The starting design is a 67-residue minibinder that lays two helices against tRNA-specific adenosine deaminase from Enterobacterales. All structures and effects on binding described here are computed estimates, untested by experiment.

Target sequence: MNNDIYWMKYTLKIAMLAKNSGEIPVGAVIIKNNKIISYGYNNSIKKNDPTAHAEIIALRKAGKYLKNYRLLNTTMYVTLEPCLMCFGAIVISRISRLVFGTYNKKYNKKYNKIGMFINLLKIYNINHKLKVRPGILIKESKNIIKNFFSVKRKKK

Starting binder: DEIALDNLRLSFRILRMSIRDLIAAAQRVAKNAGSEDAEEDQEDLADEAQDVVQSYKNFIENYKDAQ

In silico complex, binder last:
């Protein structure tokens, strides 16, 4: 069964909720034992909080759900490659696996083909503790972000 | 539990979205019957039906979790 495709589709639907709220459309979901335990979508503008990224919101909710600050044996799905802040949060959270959709273009020229997240894991010698699967539904993940910025350019 | 109820509300919304997508796929099969796109449309319909089944299962699990 290809659960990663299903859960990334699920996460893309969550990202659409952020788009409808005028936020950059990034969604995140945390799964344990094939069950959703938390989700988040980008909410930085509405919350007046520069750290209210989809990943951070999902991590905080998962901790409350599990009543444990270590999120063992979980998988995070996120539509966009996590930024440097979320990289640190994800590593500290002890999730077992990260699946993301599209790469963050901000870092494409500075990192090789594997992107910032995987490169940082290798640099800090922690890639054996966190398994990463990039590029799941990459076209769909890229398109939701492109459509968001295309619509904003057409509005005055 | 506030988190469990939040997950339940989301799962219901996702289920409704998956049913909408299934209906759209069924309409494409009917519209394109006999065309060269017919096989792809049938595969899309099967995928959307599987997604509805899985979204319903997730909704039920979240309902149990929120009890």
């Amino acid at each position: 069964m290809n659960n990663d495709i299903y859960w990334m589709k699920y996460t893309l639907k969550i990202a659409m909720l952020a788009k409808n709220s005028g936020e950059i459309p990034v969604g995140a979901v945390i799964i344990k034992n094939n069950k959703i335990i938390s989700y988040g979508y980008n909410n930085s503008i509405k919350k007046n909080d520069p750290t209210a990224h989809a990943e951070i919101i999902a991590l905080r909710k998962a901790g409350k759900y599990l009543k444990n600050y270590r999120l063992l044996n979980t998988t995070m799905y996120v539509t966009l490659e996590p930024c440097l802040m979320c990289f640190g949060a994800i590593v500290i959270s002890r999730i077992s696996r990260l699946v993301f959709g599209t790469y963050n273009k901000k870092y494409n020229k500075k990192y090789n083909k594997i992107g910032m997240f995987i490169n940082l894991l290798k640099i800090y010698n922690i890639n054996h503790k966190l398994k990463v699967r990039p590029g799941i539904l990459i076209k769909e993940s890229k398109n939701i972000i492109k459509n968001f910025f295309s619509v904003k350019r057409k509005k005055k | 539990d506030e988190i469990a109820l939040d997950n339940l509300r989301l799962s219901f919304r996702i289920l409704r979205m998956s049913i909408r997508d299934l209906i759209a796929a069924a309409q494409r099969v009917a519209k394109n019957a006999g065309s060269e796109d017919a096989e792809e449309d049938q595969e899309d319909l099967a995928d959307e039906a599987q997604d509805v089944v899985q979204s319903y299962k997730n909704f039920i699990e979240n309902y149990k979790d929120a009890q």

On the binder's first helix, Ile3 rests against target Lys61 and Tyr65, Asp6 pairs with target Lys61 and Tyr39, and Asn7 hydrogen-bonds to the backbone of target Ile37. Leu10, Ile14 and Met17 cover the target's Tyr10, Lys13 and Ile14. The second helix runs past target Tyr6, Trp7 and Lys9, and its Asp65 reaches target Lys35 and Tyr65.

Would Ile14→Val + Gln54→Arg strengthen the modeled grip on the target?

Result: Yes, predicted binding strengthens, and both changes carry forward. On the second helix, Arg54 still lies against target Tyr6 and adds a hydrogen bond to target Asn3, plausibly through its longer reach. The smaller Val14 keeps target Tyr10 but loses Lys13. Neither change can be credited alone.

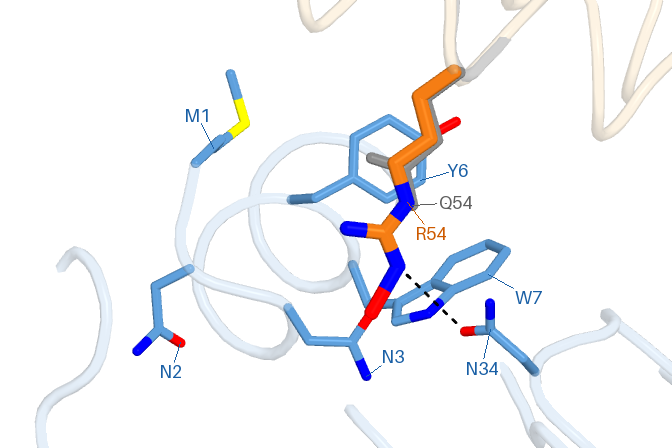
Gln54→Arg near target Asn3 and Tyr6, with the old side chain gray, the new one orange and target residues blue. Only one of the repeated predictions is pictured each time, with dashes for its possible hydrogen bonds; the text follows the consensus of the predictions, so the two can differ.

Is predicted binding preserved, improved or reduced following Asp51→Trp + Ser55→Tyr?

Result: Greatly reduced. Asp51 had a salt bridge to target Lys13, and Ser55 hydrogen-bonded to target Tyr6. Both new rings find packing around Tyr6, but those polar links disappear, as does Arg54's bond to target Asn3. Asn7 shifts from target Ile37 to Ile36, suggesting that the bulk displaces the binder.

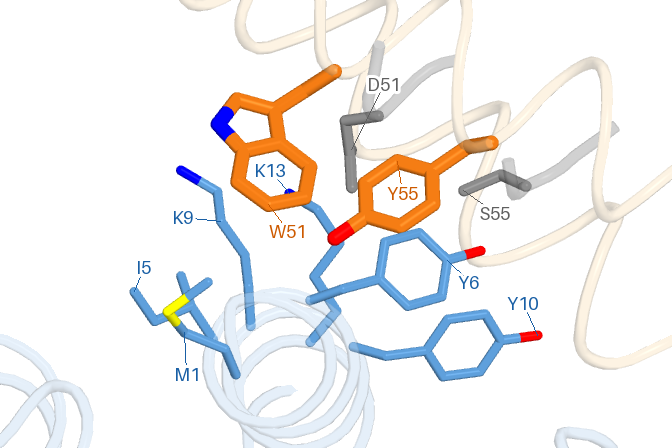
Asp51→Trp + Ser55→Tyr beside target Tyr6, Lys9, Tyr10 and Lys13.

Is Ile3→Phe likely to improve, impair or maintain binding?

Result: It likely impairs binding severely. Ile3 sat against target Lys61 and Tyr65, whereas this variant cannot be placed reliably. Phenylalanine is also hydrophobic, so its broad, rigid ring may be the difficulty.

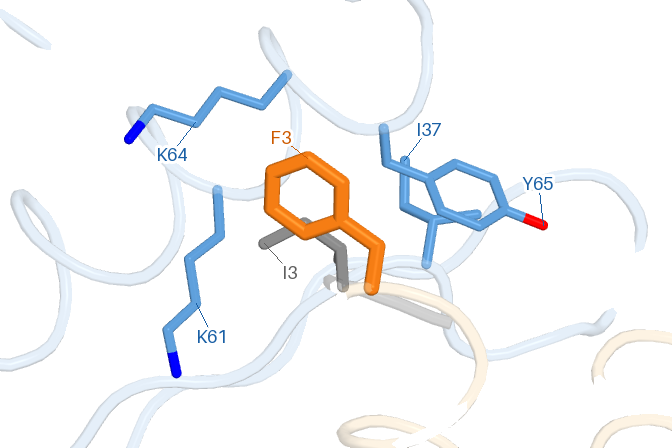
Ile3→Phe overlaid on the earlier pose, near target Lys61, Lys64 and Tyr65.

Compared with the best design so far, does Ile3→Trp + Asp6→Trp improve modeled binding?

Result: No, it declines steeply, and no dependable pose emerges. Two large rings replace Ile3's compact packing and Asp6's links to target Lys61 and Tyr39. Crowding, lost charge or both could be responsible.

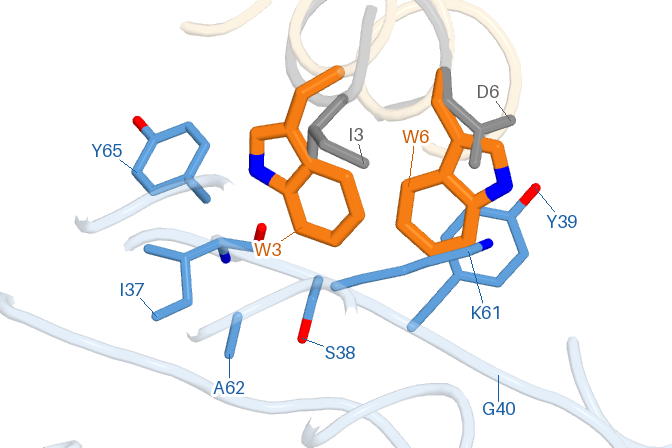
Ile3→Trp + Asp6→Trp superimposed on the earlier pose, near target Tyr39, Lys61 and Tyr65.

With Asp21→Lys + Arg54→Ser, is predicted binding tightened or loosened?

Result: Much loosened, by the look of it, with the binder's position uncertain. Asp21, on the first helix, only grazed target Lys13, but a lysine there could repel it. Serine is probably too short to replace Arg54's contacts with target Asn3 and Tyr6.

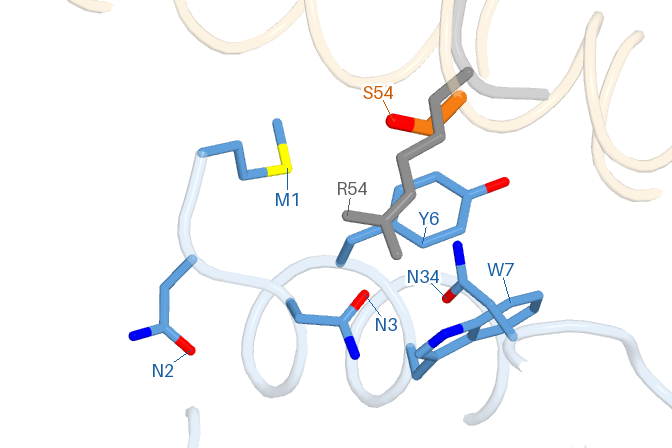
Arg54→Ser laid onto the earlier pose, near target Asn3 and Tyr6.

Would Asn62→Tyr + Asp65→Ile give a stronger grip in the model?

Result: No, the predicted grip is far weaker. Asn62 had only brushed the target, and Tyr62 gains a hydrogen bond to the backbone of target Ile36. However, Ile65 makes no lasting contact, giving up Asp65's salt bridge to target Lys35 and hydrogen bond to target Tyr65. Asn7 also loses its backbone bond. The polar losses may outweigh the gain.

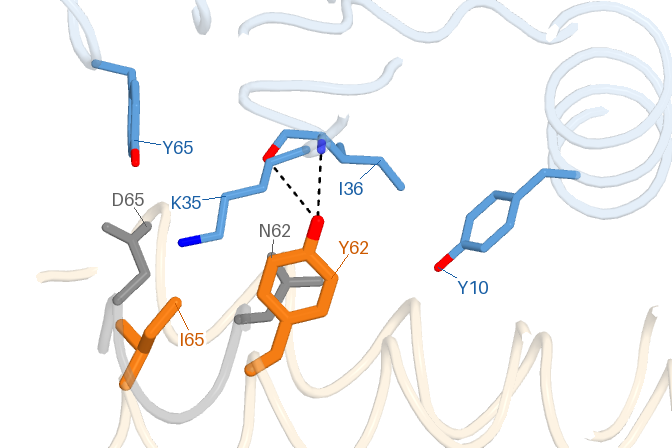
Asn62→Tyr + Asp65→Ile beside target Lys35, Ile36 and Tyr65.

Does Asp6→Asn preserve, improve or reduce computed binding?

Result: It reduces it sharply. Asn6 loses the salt bridge to target Lys61 and the hydrogen bond to target Tyr39, which it now scarcely reaches. Asparagine is nearly the same size as aspartate, so this single change points to the negative charge as what matters.

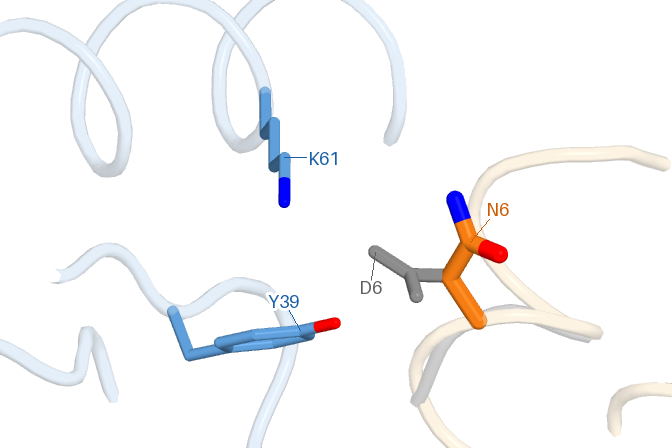
Asp6→Asn beside target Tyr39 and Lys61.

Should Asn58→Thr + Glu61→Asp be expected to improve, impair or maintain binding?

Result: It likely improves binding, and the variant becomes the best design so far. Thr58 keeps Asn58's hydrogen bond to target Tyr6 and contact with target Trp7, and adds packing on target Tyr10. A hydroxyl plus a methyl seems well suited to these aromatic neighbors. Glu61 only skimmed target Lys35, and Asp61 has no persistent contact. Ser18 also gains a hydrogen bond to target Lys13, so the cause is not isolated.

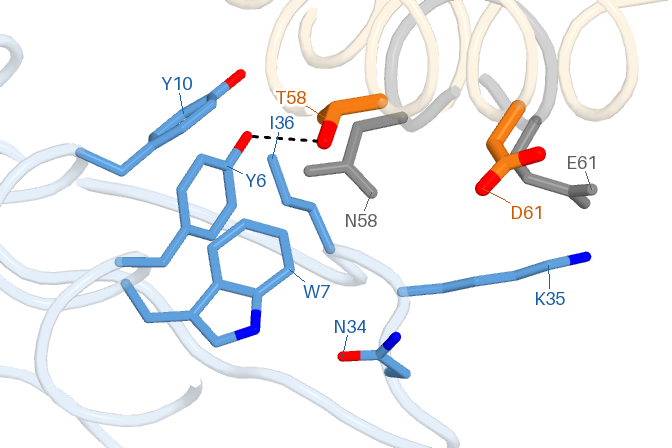
Asn58→Thr + Glu61→Asp near target Tyr6, Trp7, Tyr10 and Lys35.

Does Thr58→Arg improve predicted binding over the best design so far?

Result: No, it falls a long way, leaving no trustworthy pose. Threonine nestled among target Tyr6, Trp7 and Tyr10, where a long, charged side chain probably cannot fit.

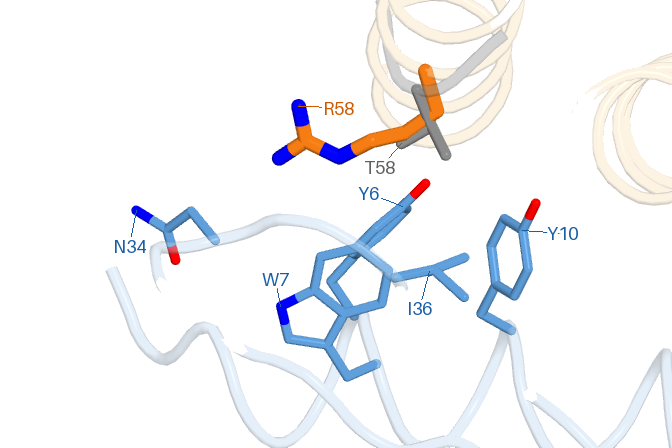
Thr58→Arg beside target Tyr6, Trp7 and Tyr10.

With Asp6→Tyr + Val14→Met, does modeled binding tighten or loosen?

Result: It appears to loosen greatly, and the model cannot settle on a placement. Tyrosine removes the charge that paired with target Lys61, which could be enough, judging by Asp6→Asn. Methionine's own effect beside target Tyr10 and Lys13 is unknown.

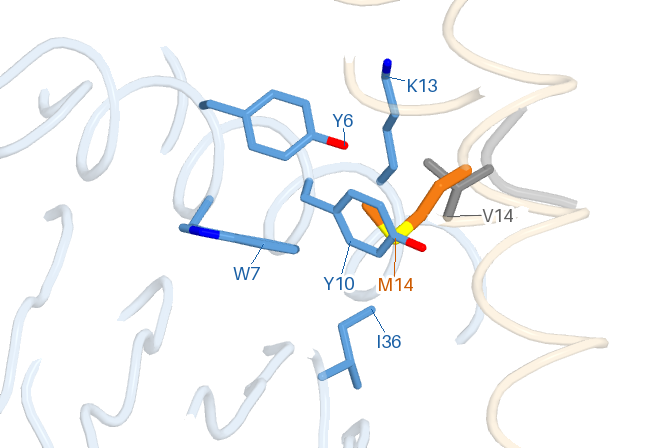
Val14→Met overlaid on the earlier pose, near target Tyr10 and Lys13.

Would Ile3→Glu strengthen the binder's predicted hold?

Result: No, the modeled hold is much weaker and the pose unreliable. Target Lys61 and Lys64 might look inviting for an acid, but Ile3 was packing against Lys61 and the ring of target Tyr65. This spot apparently calls for a nonpolar surface.

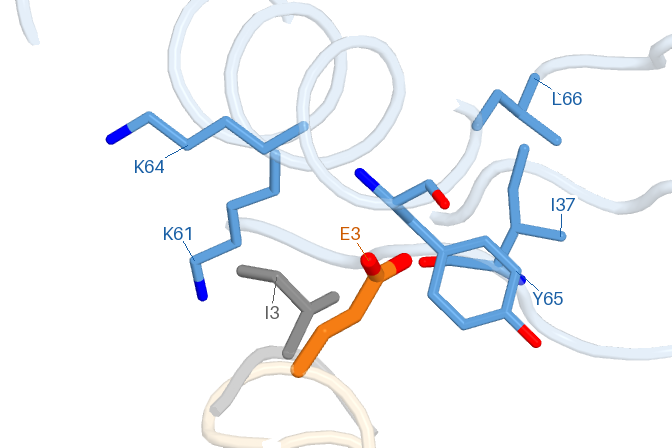
Ile3→Glu superimposed on the earlier pose, near target Lys61, Lys64 and Tyr65.

Is computed binding preserved, improved or reduced following Ile3→Val?

Result: Roughly preserved, and Ile3 stays. Valine touches the same target residues, Lys61 and Tyr65. Set beside the aromatic and acidic variants, this suggests a preference for a compact, branched hydrophobic side chain.

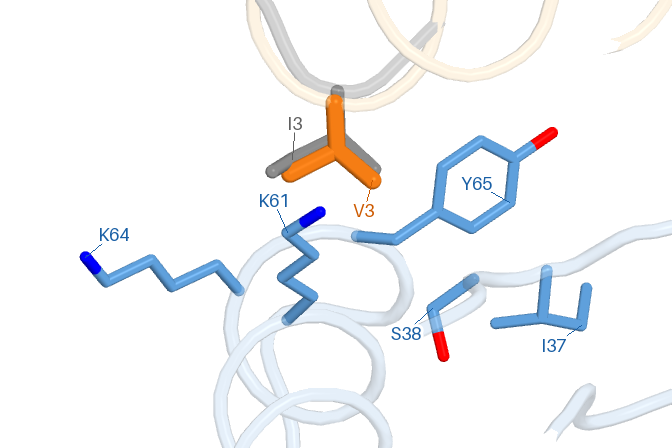
Ile3→Val beside target Lys61 and Tyr65.

Is Val14→Leu + Thr58→Phe likely to improve, impair or maintain binding?

Result: It likely impairs binding badly, with no credible pose. Val14 and Thr58 both touched target Tyr10, from different helices. Enlarging both may overfill that space, and phenylalanine also lacks the hydroxyl for bonding to target Tyr6.

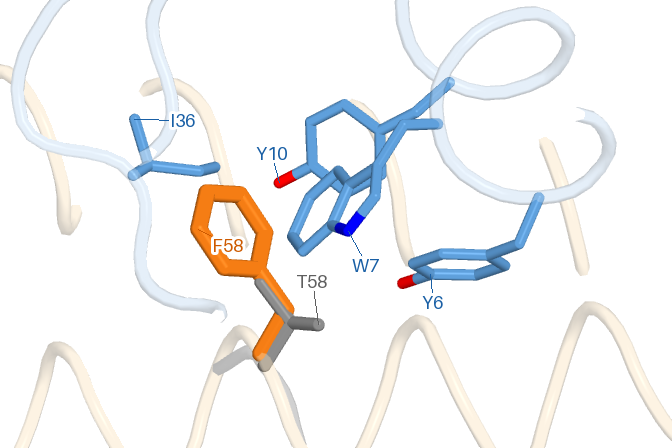
Thr58→Phe laid onto the earlier pose, near target Tyr6, Trp7 and Tyr10.

Against the best design so far, does Asp51→Val improve modeled binding?

Result: Yes, predicted binding improves, and Val51 is kept. By now Asp51 only leaned on target Lys9, without a salt bridge. Valine instead packs against target Met1 and Tyr6, so a small hydrophobic group seems to use this spot better. Elsewhere, Asp21 gains a salt bridge to target Lys13, while Leu10 loses target Tyr10 and Thr58 loses target Trp7.

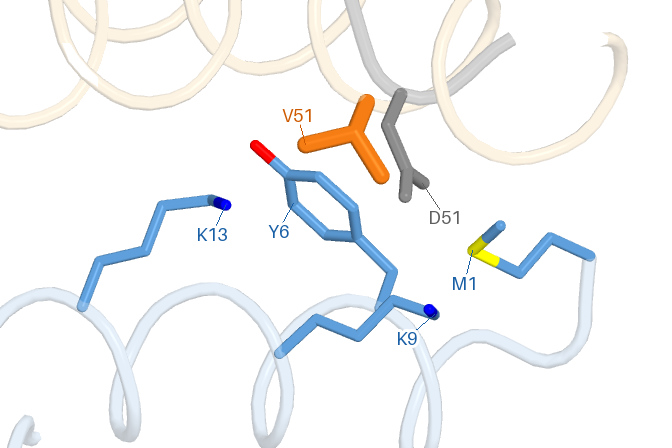
Asp51→Val near target Met1, Tyr6 and Lys9.

With Val14→Phe + Arg54→Gln, is predicted binding tightened or loosened?

Result: Greatly loosened, it seems, and the binder's placement is doubtful. Val14 fitted against target Tyr10, Lys13 and Ile14, where a ring may be too large. Position 54 also reverts to glutamine, which originally made no bond to target Asn3. Either change could contribute.

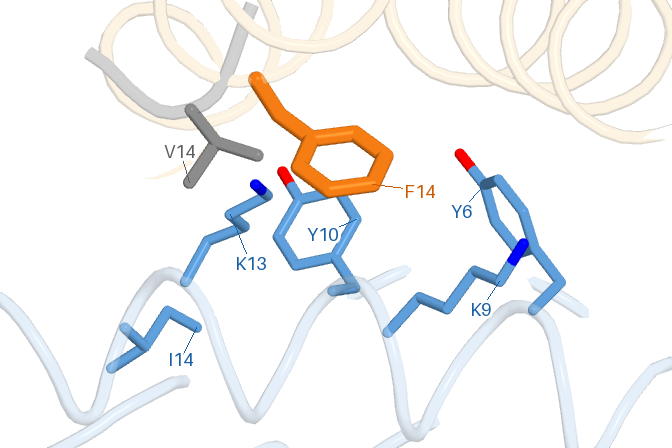
Val14→Phe beside target Tyr10, Lys13 and Ile14.

Would Arg54→Met strengthen the computed grip?

Result: No, the predicted grip weakens greatly. Methionine keeps target Tyr6 and adds Trp7, but loses the hydrogen bond to target Asn3. Far away, Ile3 slips off target Lys64 and Tyr65, and Asn7 releases target Ile37. Arginine's polar tip may help align the whole binder.

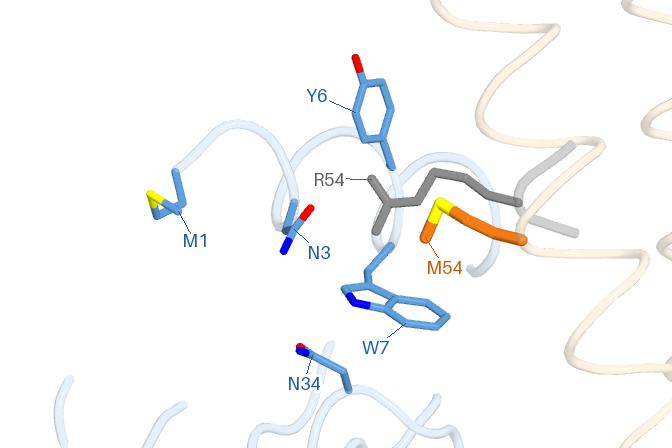
Arg54→Met near target Asn3, Tyr6 and Trp7.

Is modeled binding preserved, improved or reduced following Arg13→Gln + Arg54→Phe?

Result: Strongly reduced. On the first helix, Gln13 lies against target Leu17 as Arg13 did. Phe54 touches target Asn3, Tyr6 and Trp7 but forms no hydrogen bond, and Ile3 and Asn7 again lose contacts. The likeness to Arg54→Met implicates position 54, though Gln13 may contribute.

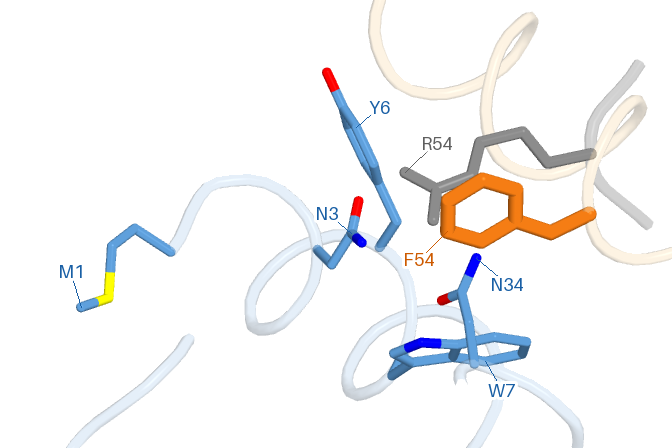
Arg54→Phe near target Asn3, Tyr6 and Trp7.

The best design overall carries Ile14→Val + Asp51→Val + Gln54→Arg + Asn58→Thr + Glu61→Asp. Its predicted binding is far better than the starting design's, and its interface is modeled with confidence.

Final binder: DEIALDNLRLSFRVLRMSIRDLIAAAQRVAKNAGSEDAEEDQEDLADEAQVVVRSYKTFIDNYKDAQ

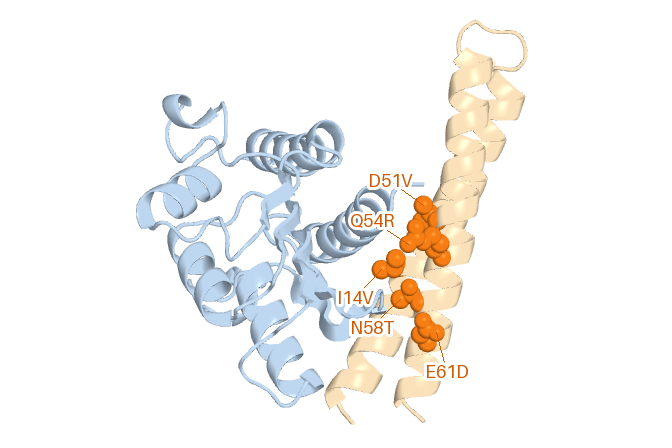
The final complex, with the target pale blue, the binder pale orange and side chains that differ from the start as orange spheres.

For this target, the predictions favor compact packing held between polar anchors. On the binder's first helix, they favor isoleucine or valine at position 3 against target Lys61 and Tyr65, aspartate at 6 for target Lys61, and a hydrogen bond from Asn7 to the backbone of target Ile37. Valine at 14 sits well by target Tyr10, though it was never changed alone.

On the second helix, they favor valine at 51 against target Met1 and Tyr6, arginine at 54 to reach target Asn3, and a small residue such as threonine at 58 beside target Tyr10. Asp21 and Asp65 also look worth keeping, on evidence from paired changes.

The models argue against a ring or an acid at 3, neutralizing 6, a purely hydrophobic side chain at 54, and arginine at 58. Every variant that introduced an aromatic residue was predicted to bind far worse, even when the ring found new contacts.